# Side-chain replacements in a nanobody against a DUF1311 protein

The target is a DUF1311 domain-containing protein from Xanthomonadaceae.

Target sequence: MKSFTTLLLLLAGAAHADDHWCDLPRAHPLDAAMAVAMEASGGVTVDMHDAQGVAFDGWDAELNRLYRNVMQQFGDGVRAITLRDAQRAWLAWDRAETRSDLAQQAEGGSSGPLMVTALATQRRRARACTLHDMQGEP

Starting nanobody, numbered sequentially along the chain: QVQLQESGGGLVQAGGSLRLSCVASGRDLRNNLMVWFRQAPGKERKFVAAILNGGSSYAESVKGRFTISRDNAKNTVHLQMNSLKPEDTAVYYCHSYSFEDGEEYWGKGTQVTVSS

Modelled complex:
């Protein structure tokens, strides 16, 4: 059974070379770098957590970059005001999801390990895609 | 245009130490993802270490021997390599992903040769 590989792919959220972020034709550089870093960790848990921490920080930074770009494109209009409200609500939701994930990890006897950092990274990666798609809006 | 330049490579005996530097020129790349890769002759490029903010990640084969660090004032990333082995012989490349412009940058590489 290939449980190490399967678990890593599930926790990394489909960071396969064939399933590129936001359906773009090329892999996102963060995904490419983190896939090789996770593989190079050799399955050692503490080294995988280190790579996951870098991935979290990377997708958090990327999310903020894309948010700034969209806000700059939207200027001072209603789109910017409502997006700011939406992003604030997203952050509150993300914090609540993290608290829920931590509680489940602490109390759970679930069949697979719950990776709180990996889930938070996936939420950022998904929100970044939404913001990326907004950059092309007239 | 941002350019990355590696330095500090050379020939060293097994057990020795080297310190690689990657200097970024152009716009400030501090707080960006910085990665060291290495490529042995005839082999694929392999991950060595990454640094972003205060966090770092290492390949298992180098953990405990190599240390990645950043000097934000000099726009420089270092790789301190201790207890070097012949298996560490490779061209070492500096790589960056910029959260300012969304672009990747690569250095030209520096040769590290570890003799037995």

Every structure and binding outcome described here is a computational prediction, not a measurement.

## Trial 1: L33->R, E100->D, G102->Q

The binder's L33, in CDR1, lightly touches target L30, A33 and V54, while its E100 and G102, in CDR3, graze target R65. This variant is predicted to bind far more loosely than the starting nanobody, which remains the working design.

No reliable binding arrangement emerges. Arginine may be ill suited to the nonpolar patch facing position 33, but any of the replacements could be responsible.

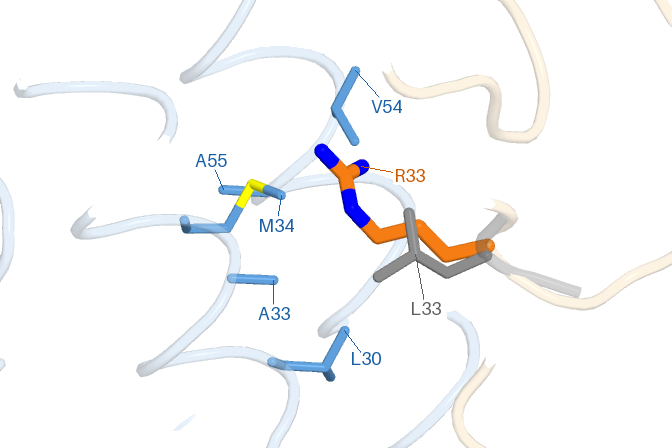
L33->R is laid onto the earlier pose near target L30, A33 and V54, with the old side chain gray, the new one orange and target residues blue. Throughout, dashed lines are the polar contacts of just the one model drawn; the text counts only contacts that most of the models share.

## Trial 2: S56->G

The binder's S56, in CDR2, brushes target D50 and V54. After this replacement, the complex is predicted to be much less stable, and the serine stays.

The variant has no dependable pose. Losing such faint contacts hardly explains this; glycine may make the loop too flexible.

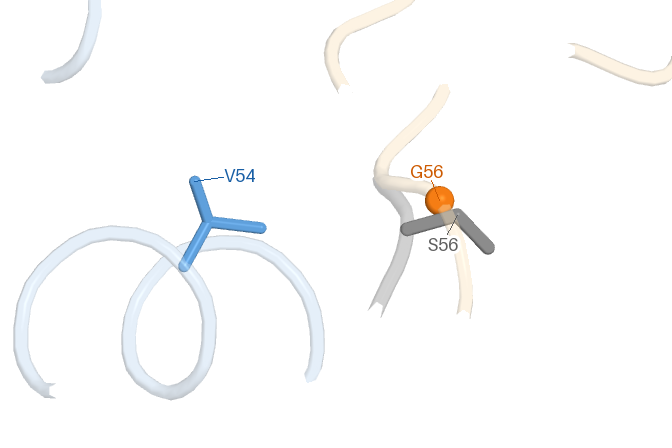
S56->G is shown beside target V54.

## Trial 3: L52->A

The binder's L52, in CDR2, rests against target D57. For the alanine variant, predicted binding strength drops sharply, so leucine is retained.

The model cannot place this variant with confidence. Alanine probably falls short of the target helix, leaving a gap that leucine fills.

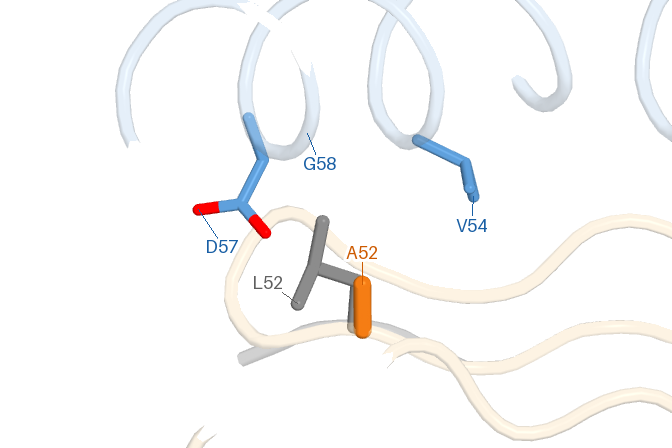
L52->A is shown with target V54, D57 and G58.

## Trial 4: L33->W, Y97->W, E100->I

The binder's Y97, in CDR3, hydrogen-bonds to target H28 and E62 and lies against both, as well as P29 and L30. Its L33 skims target L30, A33 and V54, and its E100 skims R65. These replacements greatly weaken predicted binding and are dropped.

No convincing complex forms. Tryptophan lacks the tyrosine hydroxyl, and the added bulk may crowd the area around target L30, though the effects cannot be separated.

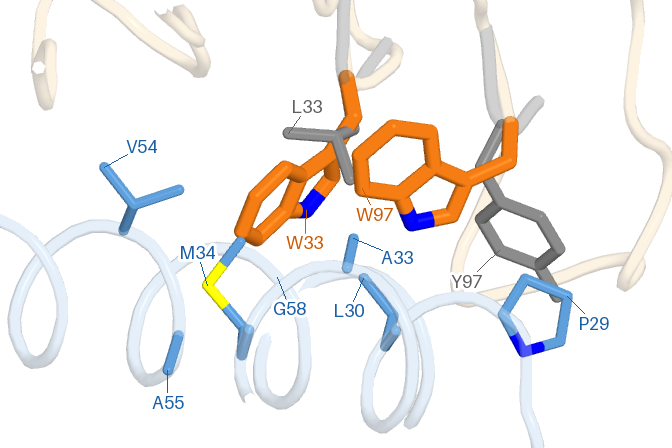
Y97->W and L33->W are overlaid on the earlier pose near target P29, L30, A33 and V54.

## Trial 5: A59->G, Y97->T, E104->D

The binder's A59, in CDR2, just reaches target A40, and its Y97 bonds to target H28 and E62. Its E104, in CDR3, forms a salt bridge with target R26 and leans on P29. The predicted effect is a large reduction in binding, so the working design stands.

The pose becomes uncertain. Threonine and aspartate are shorter than the residues they replace and may not reach the same partners, but neither is tested alone.

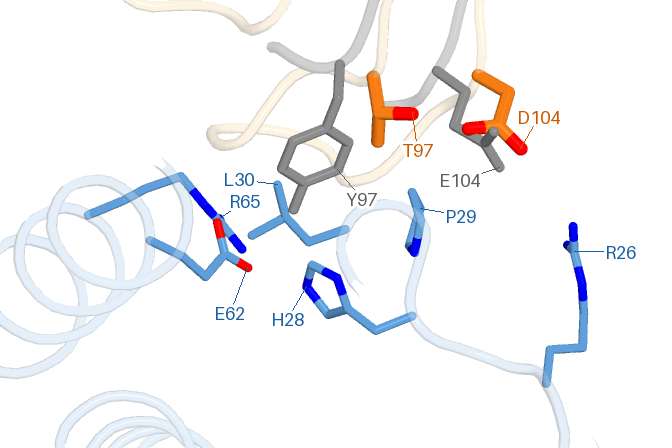
Y97->T and E104->D are superimposed on the earlier pose with target R26, H28, P29 and E62.

## Trial 6: L33->W, S56->Y, S57->L, A59->F

The binder's S57, in CDR2, sits against target D50 and A51. The other contacts are faint: binder L33 with target L30, A33 and V54, binder S56 with target D50 and V54, and binder A59 with target A40. This variant is expected to be a far looser binder and is set aside.

It finds no trustworthy placement. Every replacement adds bulk, which together may hold the nanobody off the helix.

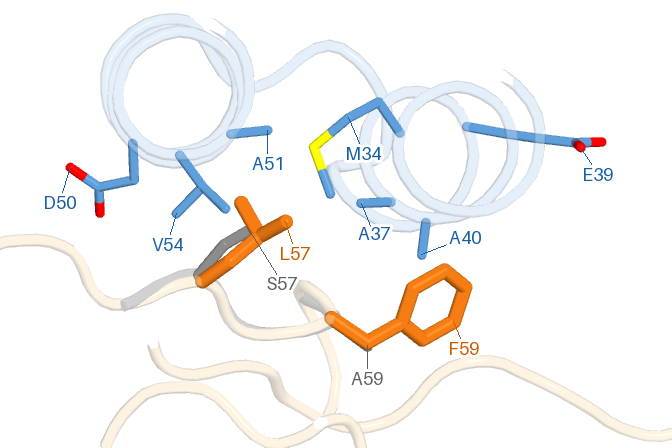
S57->L and A59->F are laid onto the earlier pose near target A37, A40, D50 and A51.

## Trial 7: L33->I, S98->D, D101->G

The binder's L33 grazes target L30, A33 and V54, and its CDR3 residues S98 and D101 graze target R65. With these replacements, the modelled complex is far less stable, and none is kept.

No clear pose results, and the slight original contacts do not explain why. Altered branching at 33 or a changed CDR3 shape could contribute.

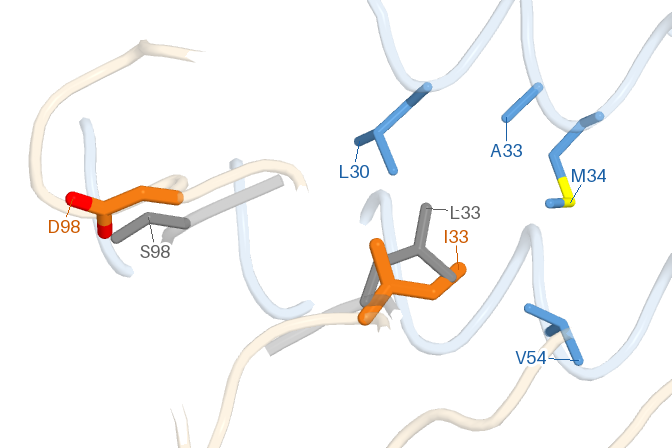
L33->I and S98->D are overlaid on the earlier pose with target L30, A33, M34 and V54.

## Trial 8: S98->K

The binder's S98 makes only a glancing contact with target R65. For the lysine variant, expected binding strength shrinks, though less drastically than in the preceding trials, and serine remains.

The binding arrangement is again unresolved. Repulsion from R65 is conceivable, but aspartate also appears here in a losing combination, so the position may simply suit a small, neutral residue.

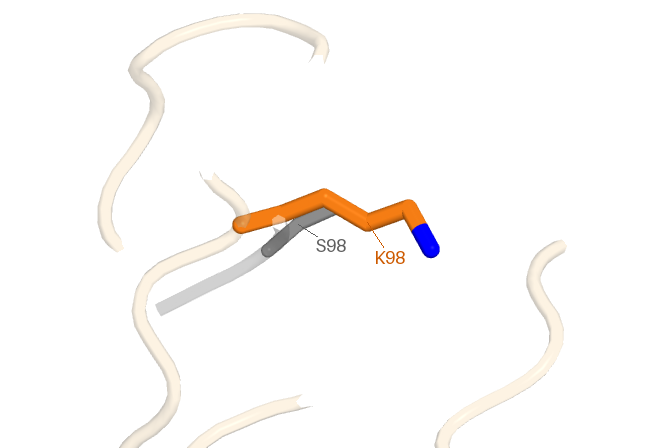
S98->K is superimposed on the earlier pose, with no target residue close enough to be drawn.

## Trial 9: S57->Y, Y97->M, F99->W

The binder's F99, in CDR3, nestles against target L30, G58, A61 and E62. Its Y97 bonds to target H28 and E62, and its S57 meets target D50 and A51. This set severely weakens computed binding and is discarded.

No credible pose remains. Methionine cannot reproduce tyrosine's hydrogen bonds, and the larger rings at 57 and 99 may not fit, but the blame cannot be divided.

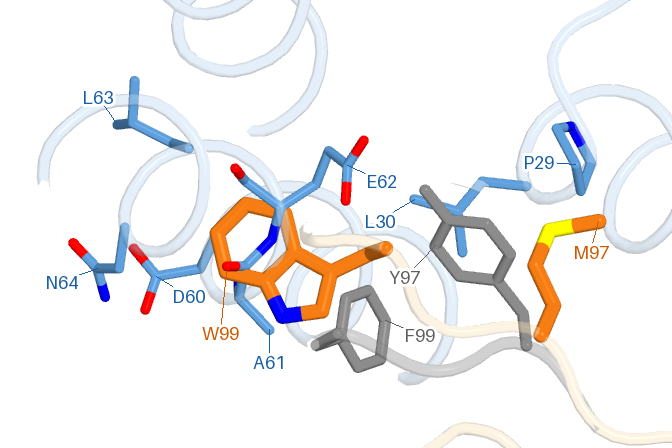
F99->W and Y97->M are laid onto the earlier pose near target P29, L30, A61 and E62.

## Trial 10: G102->E

The binder's G102 lies at the edge of contact with target R65. The replacement is predicted to reduce binding greatly, so glycine stays.

Although glutamate could in principle pair with arginine, the model settles on no pose. Glutamine here also belongs to a losing variant, suggesting that the CDR3 turn needs glycine's backbone freedom.

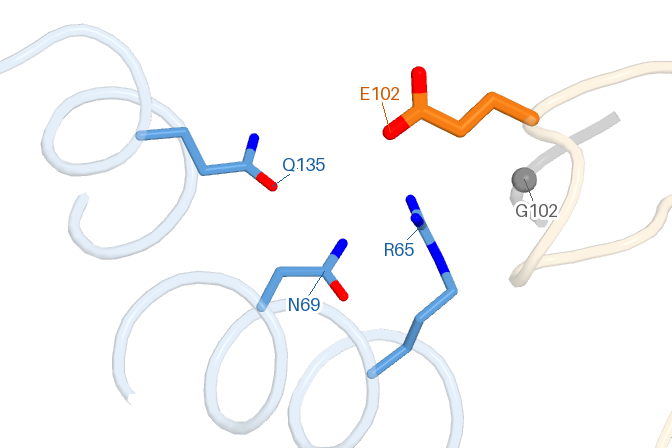
G102->E is overlaid on the earlier pose with target R65, N69 and Q135.

## Trial 11: L33->M

The binder's L33 has only light contact with target L30, A33 and V54. The methionine variant is predicted to bind more tightly and becomes the working design.

M33 now presses against target L30. Its flexible, unbranched side chain probably adapts to this nonpolar patch without the charge, bulk or backbone-adjacent branching of the residues tried earlier.

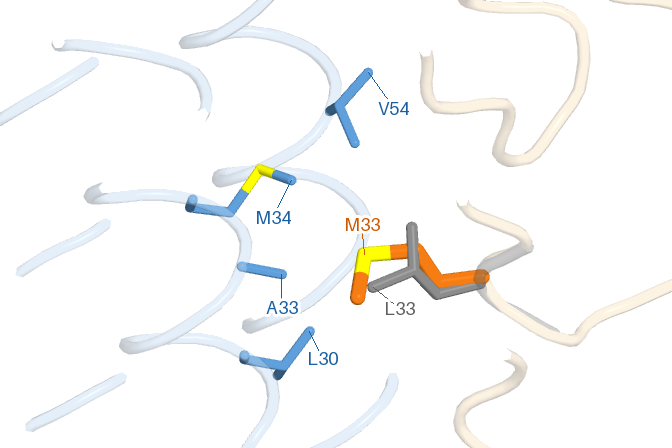
L33->M is shown with target L30, A33, M34 and V54.

## Trial 12: D101->N

The binder's D101 brushes target R65. Following this replacement, the complex is predicted to be more stable, and N101 joins M33 in the working design.

Asparagine still only brushes R65. Elsewhere, binder K63 loses its packing against target D47, and binder Y97 its packing against target L30. The contacts therefore do not explain the gain; removing a charge from the acidic CDR3 while keeping the side chain's shape may help the loop.

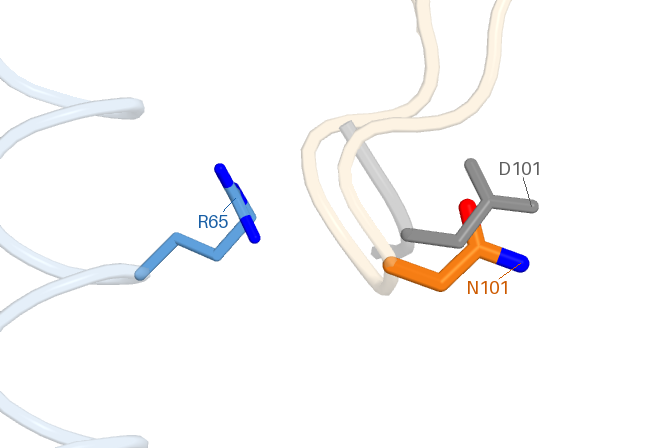
D101->N is shown beside target R65.

## Trial 13: D28->P, G55->S, S56->I, E100->D

The binder's D28, in CDR1, has no lasting target contact. In its CDR2, G55 skims target V54, and S56 skims D50, A51 and V54, while its E100 grazes target R65 and R68. For this variant, predicted binding strength grows, and all these replacements are carried forward.

S55 now lies against target V54 and hydrogen-bonds to D57. P28 still makes no steady contact, I56 lightly touches target D50 and V54, and D100 stays marginally in touch with both arginines. In the binder's framework, F37, F47 and K63 gain packing against target V36, A40 and D47, respectively. The new hydrogen bond is a plausible contributor, but no replacement is isolated.

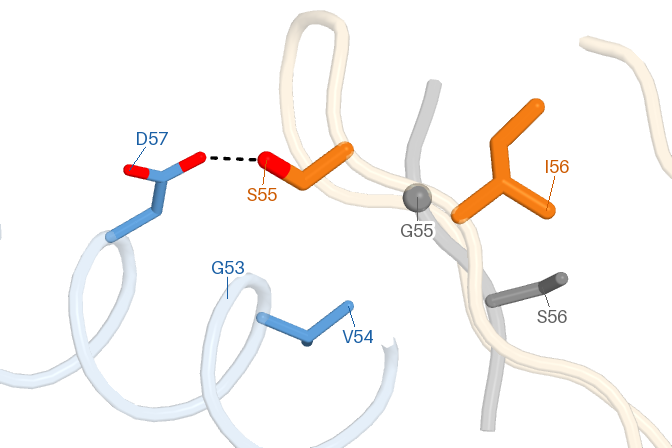
G55->S and S56->I are shown with target G53, V54 and D57.

## Trial 14: D100->M

The binder's D100 makes slight contact with target R65 and R68. Methionine weakens modelled binding drastically, so the working design keeps aspartate.

No reliable pose survives. An acid near these arginines probably supplies attraction even without close contact. This fits the tolerance of glutamate and aspartate, and the loss with isoleucine in trial 4. Aspartate also appears in the losing variant of trial 1, where its companions may be responsible.

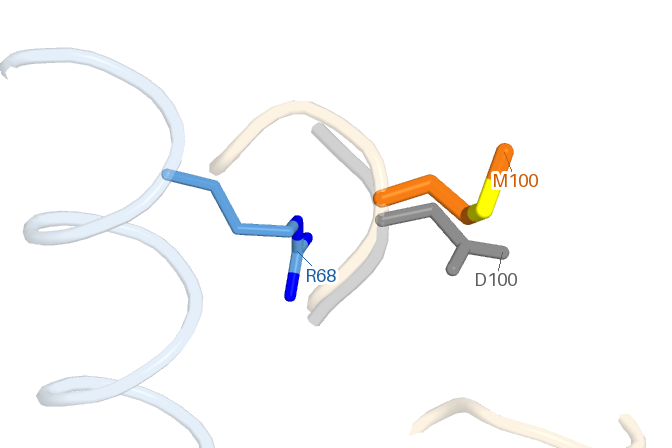
D100->M is shown near target R68.

## Trial 15: N32->D, M33->L, M34->V

In the binder's CDR1, M33 rests on target L30 and A33, while N32 and M34 have no persistent target contact. The predicted effect is improved binding, and this variant becomes the working design.

The restored L33 only grazes target L30, A33, M34 and V54, and binder D32 and V34 make no steady contact. The contacts do not account for the gain. The neighbouring replacements may reshape CDR1, so the result does not show that leucine alone beats methionine.

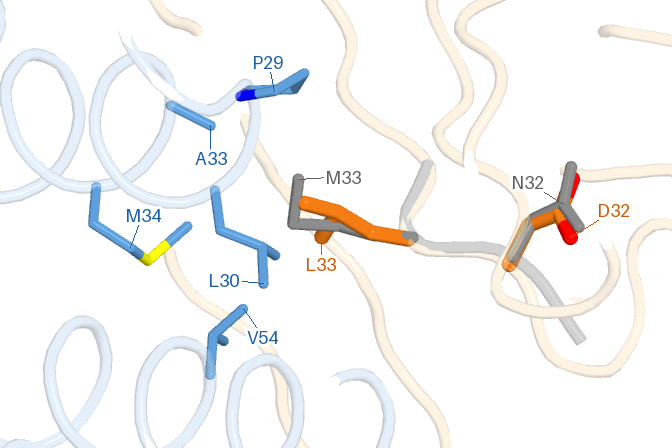
M33->L and N32->D are shown with target P29, L30, A33, M34 and V54.

## The resulting design

The best design is that of trial 15, predicted to bind far better than the starting nanobody, with a confidently modelled interface. It carries D28->P, N32->D, M34->V, G55->S, S56->I, E100->D and D101->N.

Final sequence: QVQLQESGGGLVQAGGSLRLSCVASGRPLRNDLVVWFRQAPGKERKFVAAILNGSISYAESVKGRFTISRDNAKNTVHLQMNSLKPEDTAVYYCHSYSFDNGEEYWGKGTQVTVSS

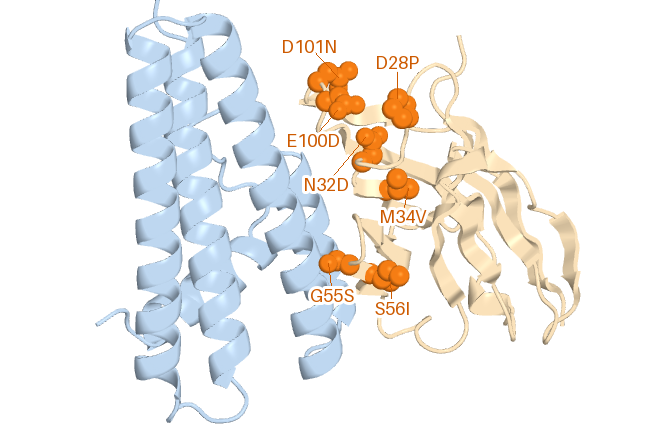
The whole final complex shows the target in pale blue, the binder in pale orange and the side chains that differ from the start as orange spheres.

## What this target wants from a binder

On this mostly helical surface, the predictions favor aromatic packing flanked by polar contacts. In CDR3, Y97 hydrogen-bonds to target H28 and E62, and E104 pairs with target R26. Binder F99 covers target L30, G58, A61 and E62, and its backbone bonds to R68. These positions are varied only in combinations, all predicted to bind worse.

In the framework, F37 and F47 cover the target's V36, A37 and A40 patch, E60 makes a backbone hydrogen bond with target A40, and K63 forms salt bridges with target D47 and D50. These residues are never replaced, so their importance is inferred from contacts alone.

In CDR2, the predictions favor leucine at 52 against target D57, a small hydrogen-bonding serine at 55, and serine at 57 against target D50 and A51. Elsewhere on the binder, they favor leucine or methionine at 33, serine at 98, an acid at 100, asparagine at 101 and glycine at 102.

They argue against alanine at 52, glycine at 56, lysine at 98, methionine at 100, glutamate at 102, and enlarging several interface residues at once. Even a position that scarcely touches this target can decide the predicted outcome.